# Side-chain changes in a nanobody against flagellar protein FlaF

Target, bacterial FlaF: MKDDLPDLSVIEEQALVLSQAAIGLDQARAGKRDPHALTTALEANVEVWVAIRALVDDPATTLQPNICDNLRRLSVFVASTTFMHGLNIPDSTLNTLININLQISEGLLEGAKRRG

Starting nanobody, numbered sequentially along the chain: QLQLQESGPGLVKPSETLSLTCTVSGGSVGELFEDWGWIRQPPGKGLEWIGHINYLGDTYYNPSLENRVTISVDTSKNQFSLKLSSVTAADTAVYYCARSRLDLRSLQEGPVDYRGQGTLVTVSS

The two are predicted to dock like this:
Amino acid sequence: MKDDLPDLSVIEEQALVLSQAAIGLDQARAGKRDPHALTTALEANVEVWVAIRALVDDPATTLQPNICDNLRRLSVFVASTTFMHGLNIPDSTLNTLININLQISEGLLEGAKRRG
Amino acid sequence: QLQLQESGPGLVKPSETLSLTCTVSGGSVGELFEDWGWIRQPPGKGLEWIGHINYLGDTYYNPSLENRVTISVDTSKNQFSLKLSSVTAADTAVYYCARSRLDLRSLQEGPVDYRGQGTLVTVSS
């Protein structure tokens, strides 16, 4: 097998999905907030956080309880902010969503590298 | 500029409940990324973490104290509080309220970045 990433780890995959969602949000913001691009980016970001919520709620999780609670806190923010604002979401709130994703993605990659 | 001010009785009798309030100005206890907590320093000893709370009411307590500690938040008054029950002379200390921020990279509580001036609570008959 010459393509030598046969299985991206779950952690590395989550880090990638988070950063991709953040890029989509930033591109929609910078692209004059085209309604289609913004809707697509917001929905993609919510889907990422729904998946994260499912992981932390899984009884098989090995995450520490405070980490689970903090991810739940963030998922509540992402969902409520996106649904409350819709397409009227302020640029400052978009920047917050972007920063949340990028910081967590960086932390996941740093943690995987140390363990790896 | 964020400021934290402790208030409450300076003298508490043994077996009673120590009760302190921290009033926050220049910021909000309802902020998403902040954790609000209590630390203490007994005379001649190092700092001891008591616990903290976030705006959703999730609490984390020092295991050595968790049976006696309640931390609560009141967003309408921009305050958070400490209750420590069944106190003894060992609970005599300077009590500080403190803020830390959620560290998004580690998903852990970050270090304390703001602290009140502290209030001495003496447990004595």

All structures and mutation effects here are computed predictions, not experimental measurements.

## 1. L32P

Predicted affinity increases with L32P in CDR1, and this mutant becomes the running best. Proline keeps the backbone hydrogen bond to target R73 and the packing on F77, though it stops packing on R73. Elsewhere, binder L56 reaches target V76, and binder E109 hydrogen-bonds to target N70. Proline's rigid ring may steady the loop.

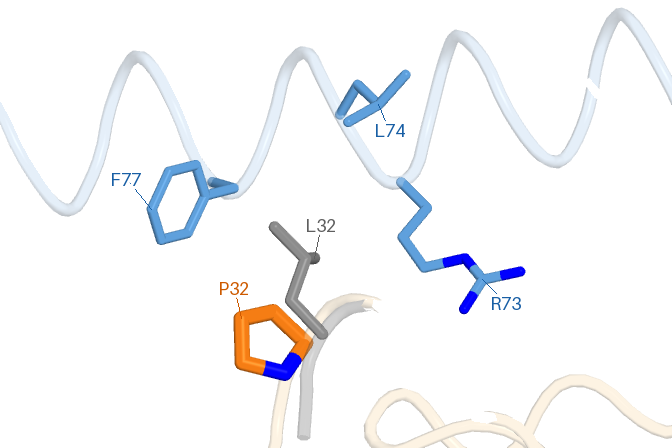
L32P near target R73, L74 and F77, with the old side chain gray, the new one orange and target residues blue. Each close-up shows one of several predicted models, with close polar atoms joined by dashes; the discussion ignores those that don't recur across predictions.

## 2. L102I and R105K

Together, L102I and R105K in CDR3 leave the ranking about the same, so neither is kept. Isoleucine still touches target N70 but trades L74 for R73, while lysine preserves the salt bridges to target E106 and E110. The two contacts gained with L32P disappear, yet these conservative replacements seem tolerated.

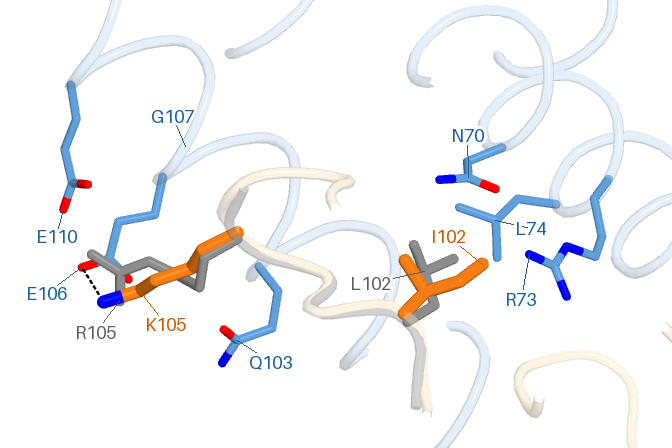
L102I and R105K with target N70, R73, L74, E106 and E110.

## 3. D35E and R105Y

The mutant carrying D35E and R105Y ranks far lower and is set aside. It has no reliable modelled placement. In the running best, binder D35 pairs with target R73, and binder R105 with target E106 and E110. Lengthening the acid or removing the positive charge could disrupt these salt bridges.

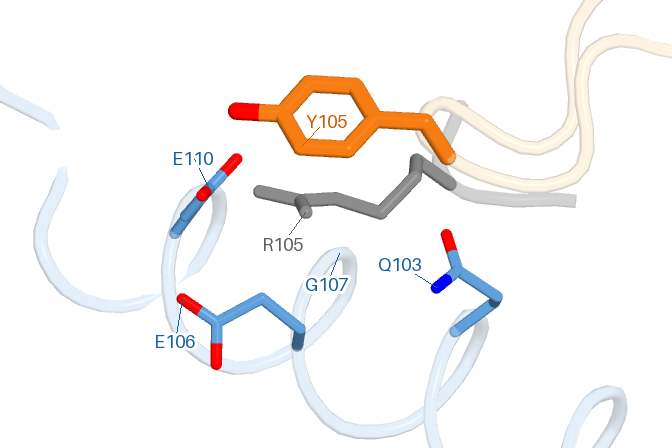
R105Y overlaid on the earlier pose, near target E106 and E110.

## 4. L107F and Q108T

Predicted affinity decreases sharply with L107F and Q108T, and both are dropped. Binder L107 normally nestles among target I67, L71 and I104, while binder Q108 hydrogen-bonds to target N66. The new arrangement is uncertain, but phenylalanine may be too bulky, or threonine too short.

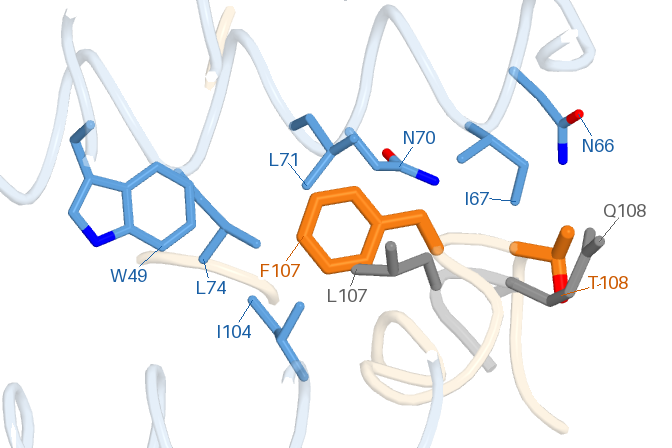
L107F and Q108T overlaid on the earlier pose, near target N66, I67, L71 and I104.

## 5. Y55Q and S106P

Combining Y55Q in CDR2 with S106P in CDR3 is computed to be strongly unfavorable, so the running best stands. Beforehand, binder Y55 rests against target R73, and binder S106 only grazes target I67. With no dependable structure for the mutant, lost aromatic packing and a proline-distorted loop both remain possible causes.

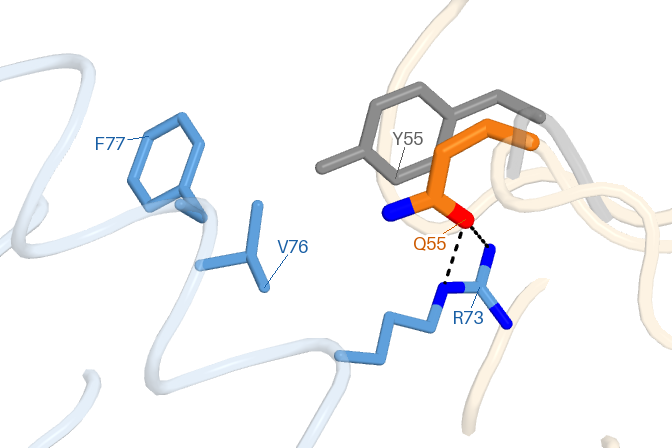
Y55Q beside target R73, V76 and F77.

## 6. D35N and S106G

With D35N and S106G, the nanobody ranks much lower, and neither mutation is retained. Its position on FlaF is uncertain. Neutral asparagine cannot form the salt bridge to target R73, and glycine may loosen CDR3. Neither position is ever changed alone, so their effects cannot be separated.

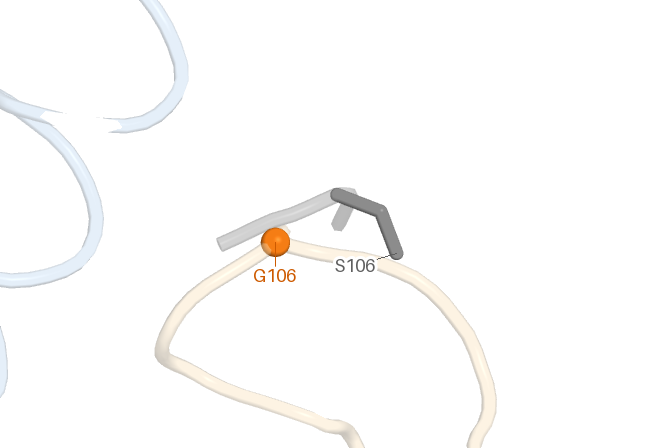
S106G overlaid on the earlier pose, with no target residue close enough to draw.

## 7. E34Y and D58T

E34Y and D58T bring a large increase in predicted affinity, and both join the running best. Where binder E34 merely brushes target R73, Y34 makes a backbone hydrogen bond to it. Binder Y55 also gains a hydrogen bond to that arginine's backbone.

Binder D58 has no stable contact, whereas T58 sits against target D69. The two aspartates lie close in the starting design, so a neutral side chain plausibly relieves repulsion, although either mutation could account for the gain.

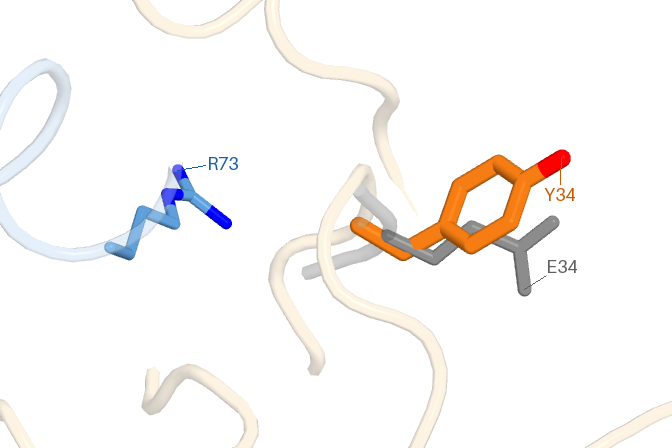
E34Y beside target R73.

## 8. Y60F

On its own, Y60F in CDR2 is computed to be unfavorable, so tyrosine stays. Phenylalanine still lies against target N66 but cannot hydrogen-bond to target D69. Since only the hydroxyl is removed, that bond probably contributes to the interface.

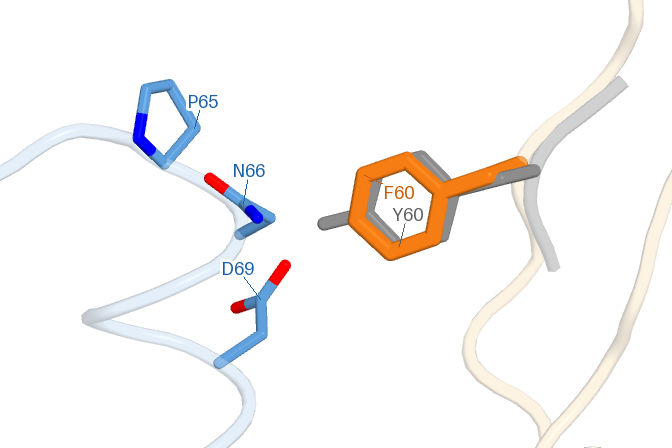
Y60F with target P65, N66 and D69.

## 9. Y34D

The Y34D mutant ranks lower and is not carried forward. The backbone hydrogen bond to target R73 survives, so the contacts do not explain the decline. An acid near an arginine is evidently no guarantee of improvement.

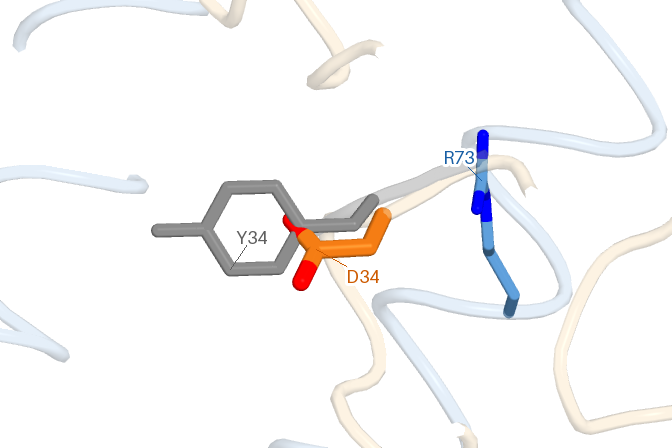
Y34D beside target R73.

## 10. P32Y and L56V

Pairing P32Y with L56V decreases predicted affinity greatly, leaving the running best unchanged. Binder Y32 still meets target F77 and adds a hydrogen bond to S80, but loses the backbone bond to R73. The shorter binder V56 gives up target V76 and scarcely reaches R73.

Binder Y34 also loses its bond to target R73, and binder Y60 its packing on target N66. One new hydrogen bond apparently cannot offset these losses.

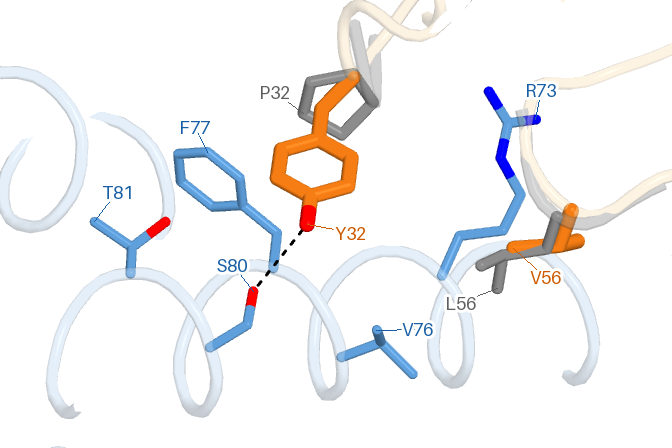
P32Y and L56V with target R73, V76, F77 and S80.

## 11. F33Y and R105Y

F33Y with R105Y is computed to be unfavorable, and both are discarded. Binder F33 lies against target L74, F77, T96 and I100, whereas Y33 only skims R73, perhaps because its hydroxyl suits that largely nonpolar patch poorly. Binder Y105 spreads over target E106, G107 and E110 but lacks arginine's salt bridge to E110 and hydrogen bond to Q103. Either change could be responsible.

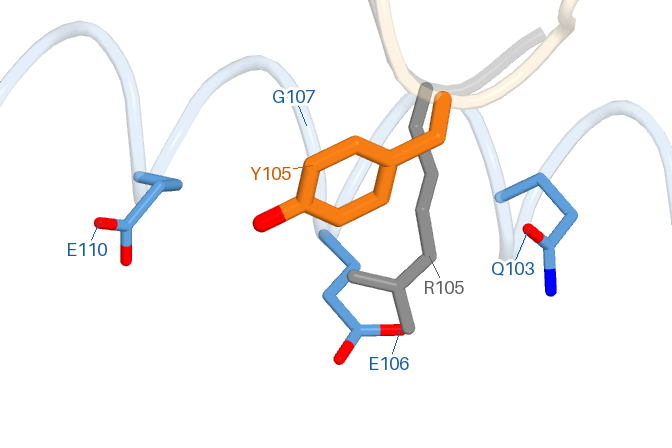
R105Y with target Q103, E106, G107 and E110.

## 12. Y34D and L107G

The combination of Y34D and L107G ranks far below the running best and is dropped. No trustworthy complex emerges. Y34D is already unfavorable alone, and glycine probably adds to the cost by removing the side chain that fills the space among target I67, L71 and I104.

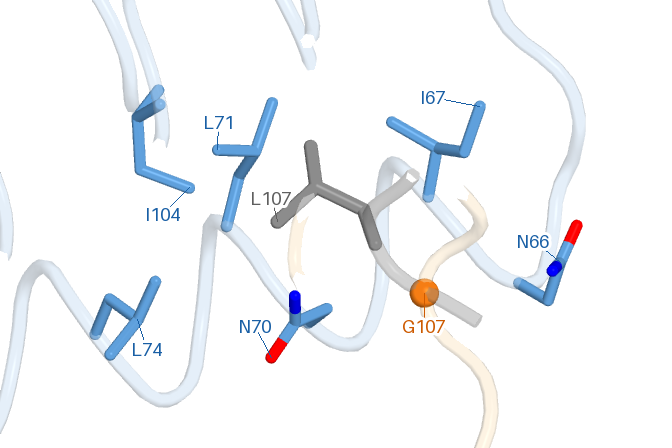
L107G near target I67, N70, L71 and I104.

## 13. Q108E

Predicted affinity is essentially unchanged by Q108E, and glutamine remains. Glutamate keeps the hydrogen bond to target N66 and adds packing on I67. The two side chains have similar reach and both accept hydrogen bonds, which may explain the tolerance.

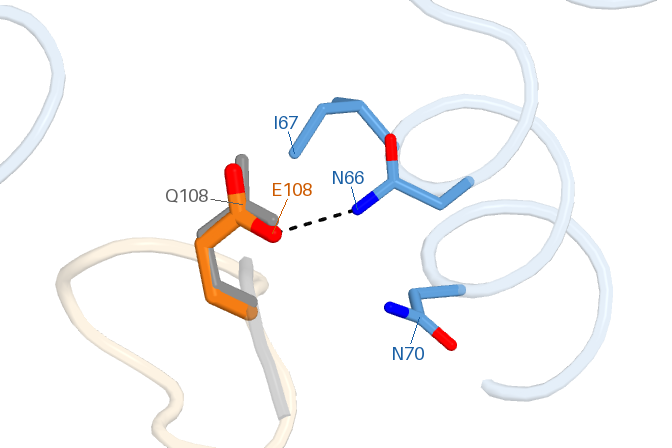
Q108E with target N66, I67 and N70.

## 14. E31D and E109V

The mutant with E31D and E109V ranks higher and becomes the running best. Neither acid at binder position 31 holds a lasting target contact. Binder E109 has none by this stage either, and valine only lightly touches target N70 and R73.

Meanwhile, binder Y55 gains a hydrogen bond to the backbone of target F77, while binder F33 stops packing on that residue. The benefit may be indirect, as these contacts offer no clear explanation.

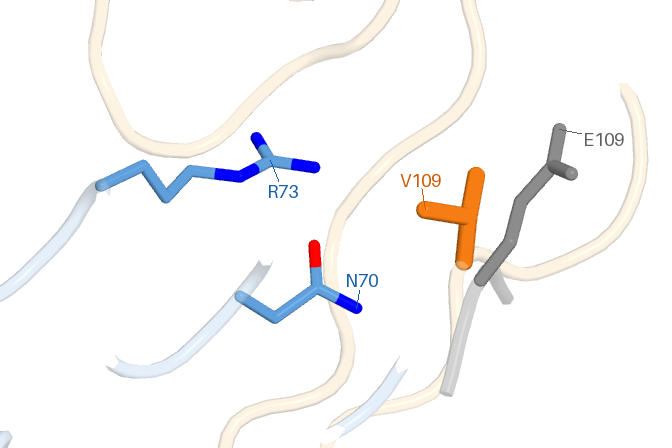
E109V near target N70 and R73.

## 15. L102T and L104E

L102T plus L104E is computed to be highly unfavorable, so both leucines stay. Binder L102 normally covers target N70, R73 and L74, and binder L104 covers target L74, I100 and Q103. The mutant cannot be placed reliably, but burying polar or charged groups against this partly hydrophobic surface is likely to be costly.

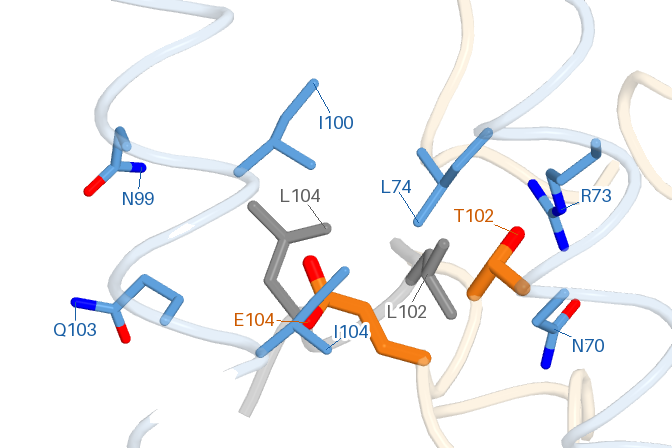
L102T and L104E overlaid on the earlier pose, near target N70, R73, L74, I100 and Q103.

## What FlaF wants from a binder

The best design overall carries E31D, L32P, E34Y, D58T and E109V. It ranks far higher than the start, and its interface is predicted with confidence.

Final sequence: QLQLQESGPGLVKPSETLSLTCTVSGGSVGDPFYDWGWIRQPPGKGLEWIGHINYLGTTYYNPSLENRVTISVDTSKNQFSLKLSSVTAADTAVYYCARSRLDLRSLQVGPVDYRGQGTLVTVSS

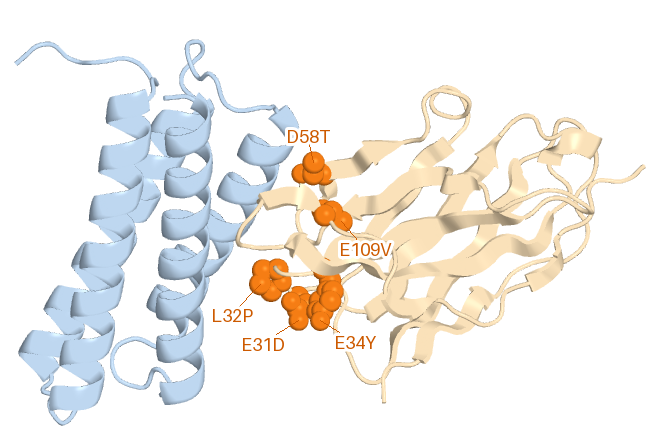
The final complex, with FlaF pale blue, the nanobody pale orange and side chains that differ from the start as orange spheres.

The predictions favor a binder that surrounds R73 on FlaF's helical surface. Binder D35 supplies the opposite charge, P32 and Y34 make backbone hydrogen bonds, and N54, Y55 and L56 pack around it. They also favor nonpolar side chains at binder F33, L102, L104 and L107, which together cover target I67, L71, L74, I100 and I104.

Among the polar contacts, the preferred pattern is a positive side chain at binder 105, arginine or lysine, facing target E106 and E110. Glutamine or glutamate at binder 108 serves target N66. Target D69 is best matched by the hydroxyl of binder Y60 and probably a neutral residue at binder 58.

The predictions disfavor aspartate at binder 34 and phenylalanine at 60. With less certainty, because the mutations come in pairs, they also argue against disturbing the salt bridges, loosening the contacts around target R73, making the hydrophobic residues polar, or greatly resizing binder L107.